Single edits to a helical minibinder against a cyclophilin-like protein

The target was a cyclophilin-like fold protein from Bacillota, possibly one domain of a longer chain. Its binding site spanned strands and loops rich in aromatic and acidic residues. All structures and binding outcomes were computed, not measured.

Target sequence: MNDLGYSFSEEPNDRDDTASQRQISVRIDDNTIVYALNDGSAADSLYEMLPLSVEVEDYSTNEKIFYPEEGLDTSNSPLAQGGSGTLAYYEPWGDVVFFYGEYNENPGLFELGQIVSGEELINQMSGTITIEIAE

Starting binder, 73 residues: QEEEEEEEIEERMRKIIADIIRRINELIDILNSLGVEGILRDEKALKYVLRLITEIIILIPWLIKLYKQLLQQ

Backbone model:
Amino acid sequence: MNDLGYSFSEEPNDRDDTASQRQISVRIDDNTIVYALNDGSAADSLYEMLPLSVEVEDYSTNEKIFYPEEGLDTSNSPLAQGGSGTLAYYEPWGDVVFFYGEYNENPGLFELGQIVSGEELINQMSGTITIEIAE
Amino acid sequence: QEEEEEEEIEERMRKIIADIIRRINELIDILNSLGVEGILRDEKALKYVLRLITEIIILIPWLIKLYKQLLQQ
């Protein structure tokens, strides 16, 4: 079978998809923390659930966590790669994680996004927080 | 370089081993504080213990995978 020749035409695209990254706001009393979500399936799952009002918990010395009512779809999501300010999902326990310290690679830990602003406020989260789509 | 790749694998292994040890130490601390019966009667403590155990279990195969990669260098 002979291959059919195709002419590739790449039009310049003034839209920068990385510059239109979805953002979410986490509200704690008078304070707001902003994350930029990635394109993964787990981030899609979280985004579709918003807005949320959830109870935040402490885990370890570097995590604030909450448990969404339904598990996030990790089938097309990158593993979290470390660094303070990562928003992640720990699939074995079904919790969303706000990191405020260094963490190491873990095969159950999927990245949802990265901090945009308010990183210094993460370790002060307590009680009920509100998560919503950011403008 | 091959030496740089080996150093990266070793550094990753060092971090994972430290994570496992840290979680074991937390388990020991909780056991010393509450005992088995105290853990079983405190839903928050039991949940925390189970999460620590989960972390340790999931990290071990990952560490073994890295060890095997190091042997191939």
């Amino acid at each position: 079978m002979n291959d059919l020749g195709y002419s590739f035409s790449e039009e310049p695209n003034d839209r920068d998809d990385t510059a239109s990254q979805r953002q979410i706001s986490v509200r704690i009393d008078d304070n707001t923390i902003v994350y930029a979500l990635n394109d993964g399936s787990a981030a899609d799952s979280l985004y579709e659930m918003l807005p949320l009002s959830v109870e935040v918990e402490d885990y370890s010395t570097n995590e604030k966590i909450f448990y969404p009512e339904e598990g996030l779809d990790t089938s097309n999501s990158p593993l979290a790669q470390g660094g303070s300010g990562t928003l992640a999902y720990y699939e074995p326990w079904g919790d969303v994680v706000f990191f405020y310290g260094e963490y190491n690679e873990n095969p159950g830990l999927f990245e949802l996004g990265q901090i945009v602003s308010g990183e210094e406020l993460i370790n002060q989260m307590s009680g009920t927080i509100t998560i919503e789509i950011a403008e | 370089q091959e030496e740089e790749e080996e150093e990266e694998i070793e550094e990753r292994m060092r971090k994972i081993i430290a994570d496992i040890i840290r979680r074991i130490n937390e388990l020991i601390d909780i056991l010393n504080s509450l005992g088995v019966e105290g853990i079983l009667r405190d839903e928050k403590a039991l949940k925390y213990v189970l999460r620590l155990i989960t972390e340790i279990i999931i990290l071990i195969p990952w560490l073994i995978k890295l060890y095997k990669q190091l042997l191939q260098q």

The target's strands contributed Tyr59, Tyr90 and the acids Glu57, Asp58, Glu63 and Asp95, while its loops contributed Ser60, Tyr67, Pro92, Trp93 and the stretch from Asn104 to Gly108. Helix 3 of the binder lay across this surface, and helix 1 met the target's Asn104 and Glu105. Each step tested one binder edit against the parent sequence, the best design up to that point.

In the first step, Glu55Met made for an essentially unchanged binder in the prediction. Like the glutamate, the methionine on helix 3 packed against the target's Tyr59 and Tyr90, and it added a backbone hydrogen bond with Tyr90. Helix 1 meanwhile lost contacts with the target's Asn104 and Glu105, so gains and losses may have cancelled. The edit was not kept.

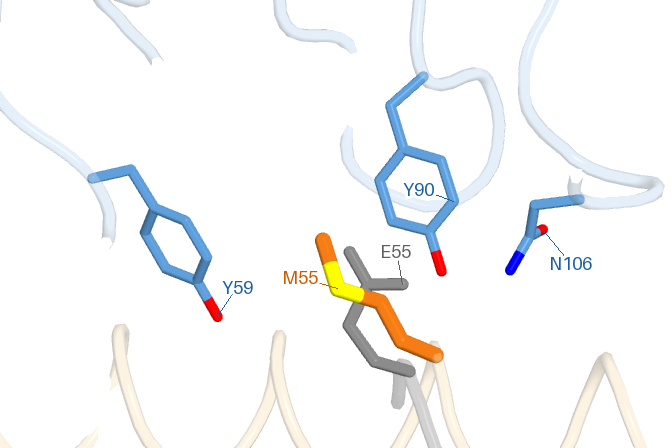
Glu55Met beside target Tyr59, Tyr90 and Asn106, with the old side chain in gray, the new one in orange and target residues in blue. Throughout, dashed lines are the polar contacts of just the one model drawn; only those that persist from model to model count as bonds in the text.

With Ile58Val, the binder was predicted to grip the target about as well as before. Both side chains packed from helix 3 onto the target's Pro107, suggesting that this contact could spare a methyl group. Isoleucine stayed.

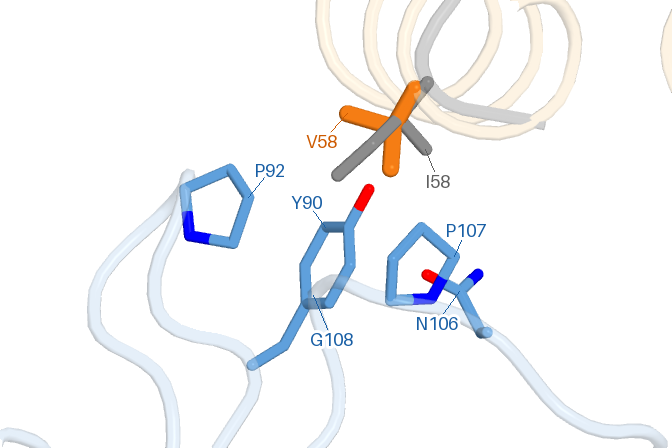
Ile58Val near target Pro92, Asn106 and Pro107.

After Arg23Tyr, the complex was expected to form about as readily. Arginine and tyrosine alike only grazed the target's Tyr59 from helix 1, so there was apparently little to gain or lose. The parent sequence was retained.

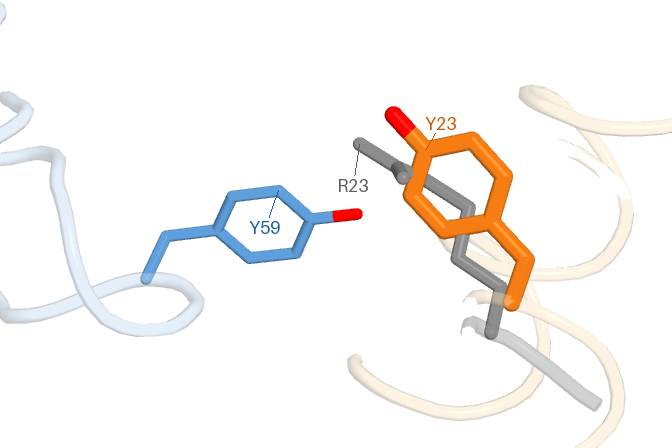
Arg23Tyr next to target Tyr59.

Lys47Arg made for a better predicted binder and was carried forward. Both residues, on helix 3, formed a salt bridge with the target's Glu57 and packed against its Tyr67 and Trp93. Arginine's flat, charged guanidinium group may fit between an acid and aromatic rings better than lysine's compact amine. The binder's Ile58 also gained packing on the target's Pro92.

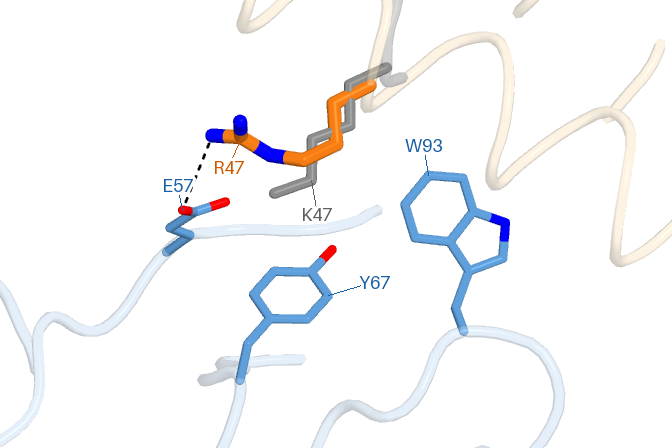
Lys47Arg with target Glu57, Tyr67 and Trp93.

With Arg51Leu, the modelled grip was far worse. From helix 3, the arginine had packed on the target's Tyr59, Tyr90, Trp93 and Asp95 and formed salt bridges with Glu63 and Asp95. Leucine kept the aromatic contacts but could not pair with the acids. Leaving those charges without a partner at the interface was the likely cost, and the edit was dropped.

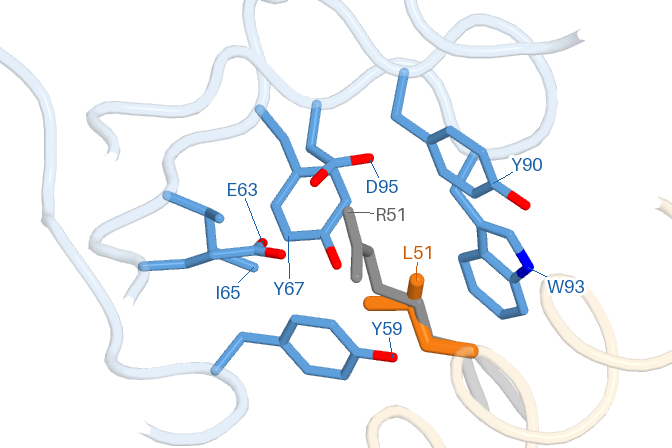
Arg51Leu among target Tyr59, Glu63, Tyr90, Trp93 and Asp95.

After Arg51Ala, the complex was predicted to form far less readily. The binder could no longer be placed on the target with confidence, so no new contacts could be assigned. Alanine has neither charge nor the reach to cover the aromatic rings, which presumably left this part of the site unfilled. Arginine remained.

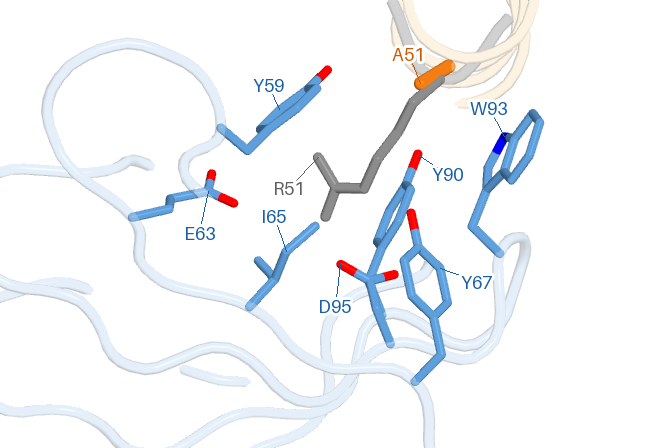
Arg51Ala with target Tyr59, Glu63, Tyr90, Trp93 and Asp95.

Glu43Pro yielded a better binder in the computation and joined the parent sequence. Neither residue, on helix 3, touched the target consistently, but the binder's Arg23 gained a salt bridge with the target's Glu63. The effect was probably indirect: proline may have stiffened the backbone early in the helix, or removing a negative charge may have eased the approach to an acidic surface.

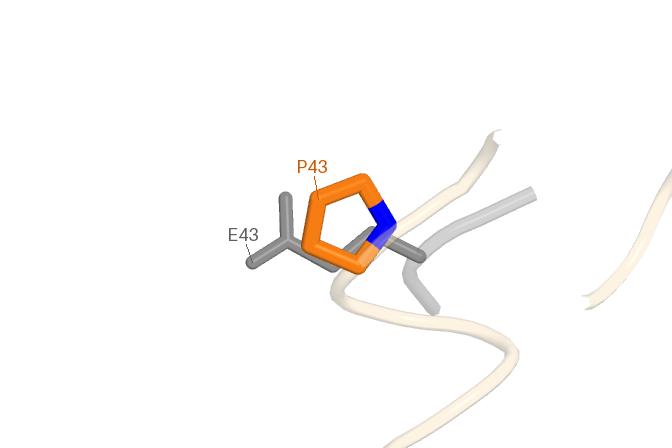
Glu43Pro, with no target residue close enough to be drawn.

With Arg23His, the binder was expected to hold the target less well. The arginine had by now acquired a hydrogen bond to the target's Ser60 as well as the bridge to Glu63, whereas the shorter, mostly neutral histidine merely brushed Tyr59. The binder's Arg22 and Glu26 picked up contacts with Ser60, apparently without compensating. Position 23 thus seemed to matter once it was engaged, unlike when tyrosine was tried, and arginine was kept.

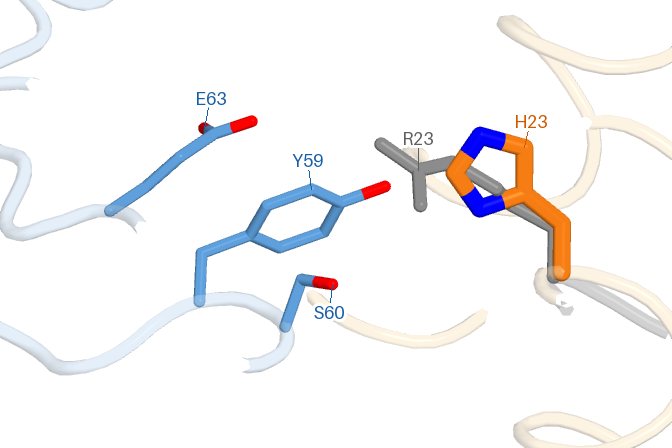
Arg23His near target Tyr59, Ser60 and Glu63.

After Trp62Phe, the modelled complex formed more readily, and the edit was adopted. Phenylalanine, on helix 3, preserved the packing on the target's Glu105 and Pro107 while giving up tryptophan's hydrogen bond to Glu105. An unfavorable approach between the binder's Glu55 and the target's Glu63 also disappeared. The smaller ring may have let the helix settle more comfortably against the loop.

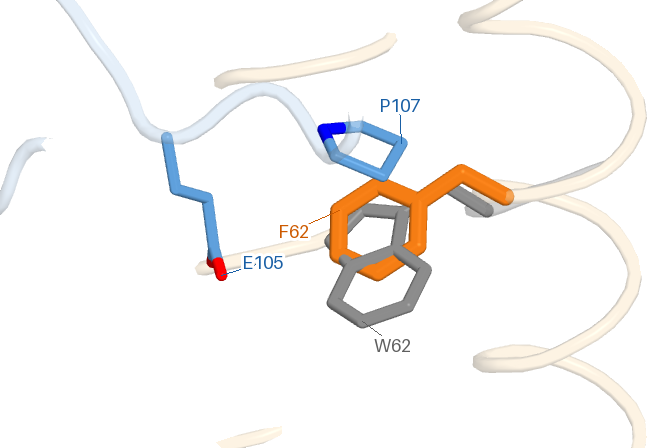
Trp62Phe against target Glu105 and Pro107.

The reversion Arg47Lys made for a far worse predicted binder and was discarded. Lysine still bridged to the target's Glu57 and packed on Tyr67 and Trp93. Elsewhere, however, the binder's Arg23 lost hydrogen bonds to the target's Tyr59 and Ser60, and Arg51 lost packing on Asp95. Arginine at 47 may therefore help seat the wider interface, although the local contacts did not explain so large a difference.

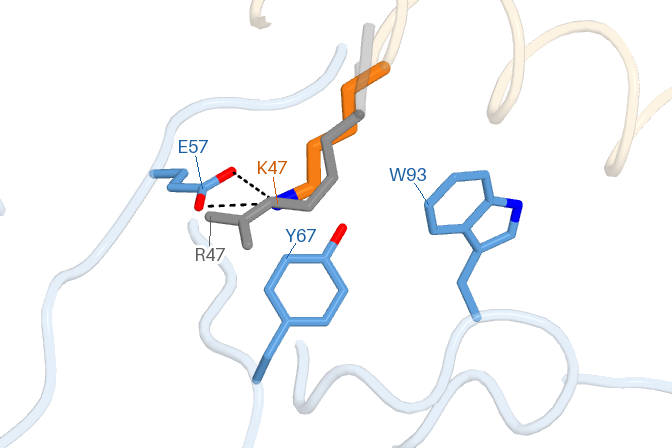
Arg47Lys with target Glu57, Tyr67 and Trp93.

With Arg51Ile, the computed grip was much weaker. Isoleucine packed on the target's Tyr59 and Trp93 but lost Tyr90 and the salt bridges to Glu63 and Asp95. New contacts from the binder's Thr54 to Tyr90 and Trp93 did not make up the difference. As with leucine, a hydrocarbon side chain appeared unable to satisfy the acids, and the edit was rejected.

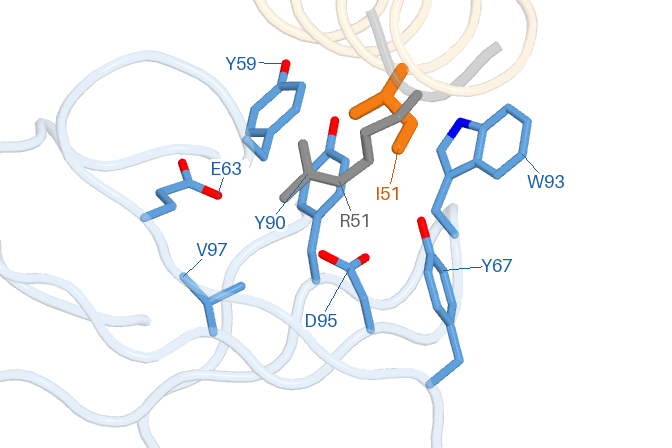
Arg51Ile among target Tyr59, Glu63, Tyr90, Trp93 and Asp95.

When Glu55Met was applied to the current parent sequence, the complex was expected to form far less readily. The glutamate now hydrogen-bonded to the target's Tyr59, whereas methionine only packed on Tyr90. The binder's Arg23 also lost its bond to Tyr59, and Lys15 and Asp19 lost contacts with the target's Asn104. The same edit had been neutral when the glutamate only packed against the rings, suggesting that its new polar role had made it harder to replace. Glutamate stayed.

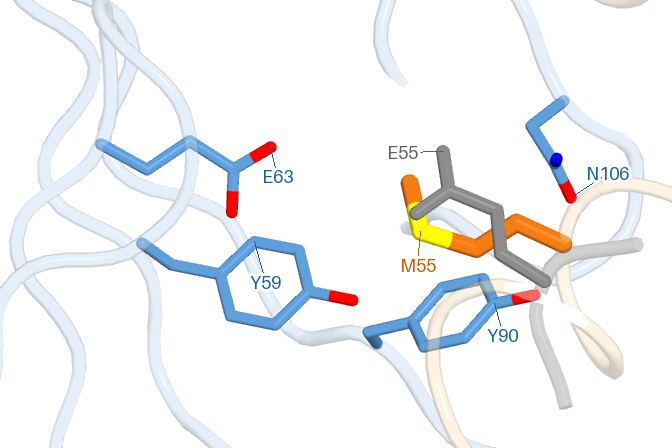
Glu55Met near target Tyr59, Glu63, Tyr90 and Asn106.

Lys15Asn left the predicted quality of the binder about the same. Either residue packed from helix 1 onto the target's Asn104, a contact that did not seem to need lysine's length or charge. The edit was not carried forward.

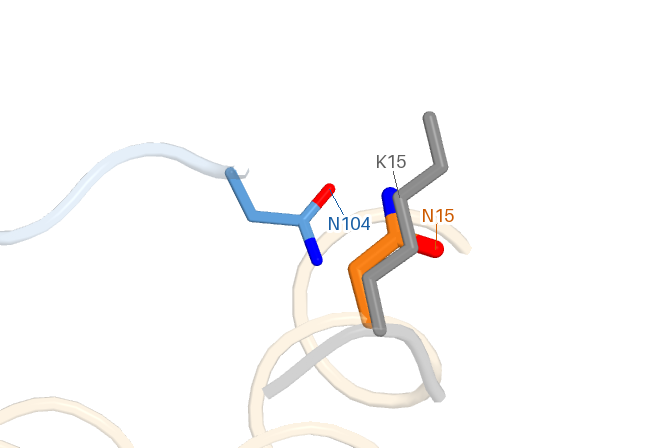
Lys15Asn beside target Asn104.

With Arg51Lys, the binder was predicted to grip the target worse. Lysine kept the salt bridges to the target's Glu63 and Asp95 and the packing on Tyr59 and Trp93, but lost Tyr90, and the binder's Arg23 shed its hydrogen bonds. The decline was milder than with the uncharged replacements. Positive charge thus appeared to supply much of the position's value, with arginine's broader head adding the rest, and arginine was retained.

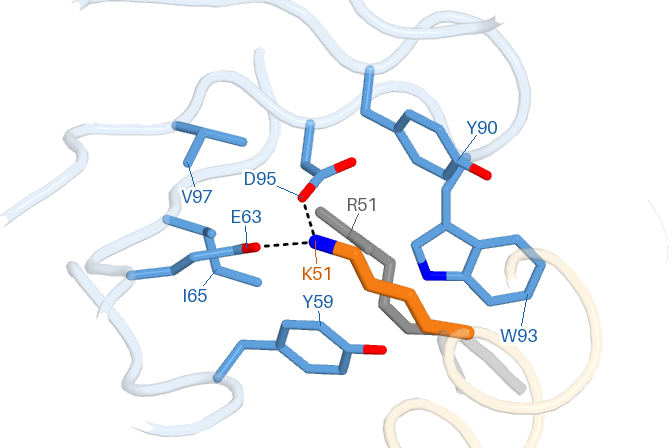
Arg51Lys among target Tyr59, Glu63, Tyr90, Trp93 and Asp95.

After Phe62Tyr, the complex formed about as readily in the model. Tyrosine kept the packing on the target's Glu105 and Pro107 and restored a hydrogen bond to Glu105. That bond brought no evident benefit, consistent with ring size and packing mattering more here. Phenylalanine remained in the parent sequence.

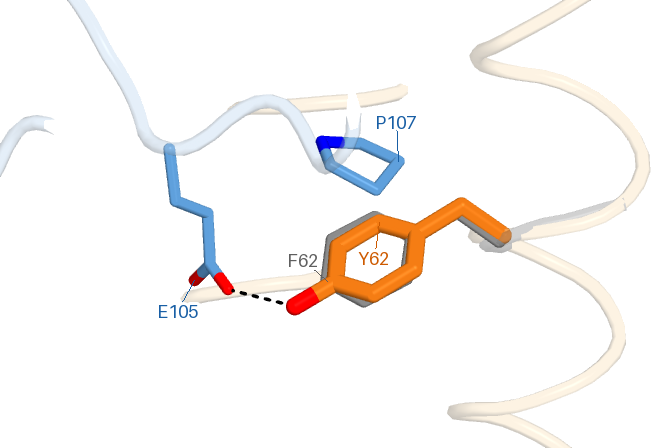
Phe62Tyr against target Glu105 and Pro107.

Glu55Asp made for a far worse binder in the prediction and was set aside. Aspartate kept the hydrogen bond to the target's Tyr59 and added others to Tyr90 and Asn106. However, the binder's Lys15 and Asp19 lost packing on the target's Asn104, and Arg23 lost its bond to Ser60. The shorter side chain may have shifted the binder to reach its partners, and aspartate is also less suited to helices. The contacts alone did not settle the cause.

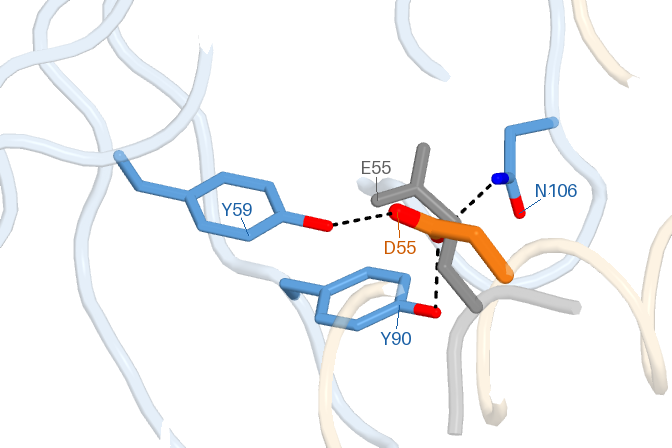
Glu55Asp with target Tyr59, Tyr90 and Asn106.

The best design combined Glu43Pro, Lys47Arg and Trp62Phe. It was predicted to bind far better than the starting binder, with a confidently modelled interface.

Final binder: QEEEEEEEIEERMRKIIADIIRRINELIDILNSLGVEGILRDPKALRYVLRLITEIIILIPFLIKLYKQLLQQ

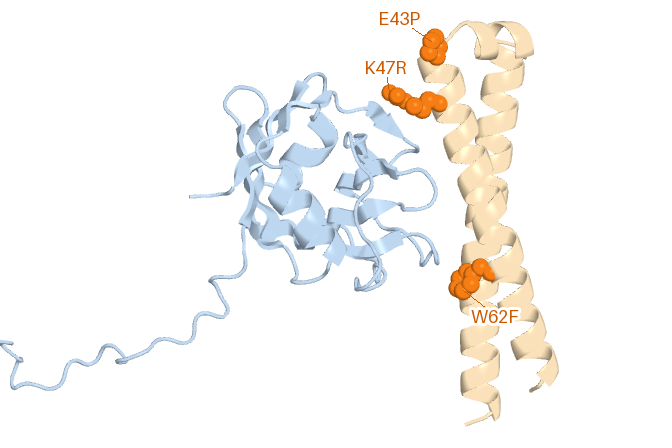
The final complex, with the target in pale blue, the binder in pale orange and the side chains that differ from the start as orange spheres.

Overall, the predictions favored arginine where the target placed acids beside aromatic rings. Binder Arg51 paired with the target's Glu63 and Asp95 among Tyr59, Tyr90 and Trp93, and binder Arg47 paired with Glu57 beside Tyr67 and Trp93. In the improved interface, they also favored long polar side chains around the target's Tyr59 and Ser60, supplied by binder Arg23 and Glu55. Against the target's Glu105 and Pro107, phenylalanine or tyrosine was preferred at binder position 62, while proline was favored at 43, away from the contact surface. Positions 15 and 58 tolerated the smaller residues tried. The models argued against uncharged residues at 51, lysine at 47 or 51, histidine at 23, and methionine or aspartate at 55 once the glutamate was bonded to Tyr59. Extra hydrogen bonds alone did not signal better predicted binding.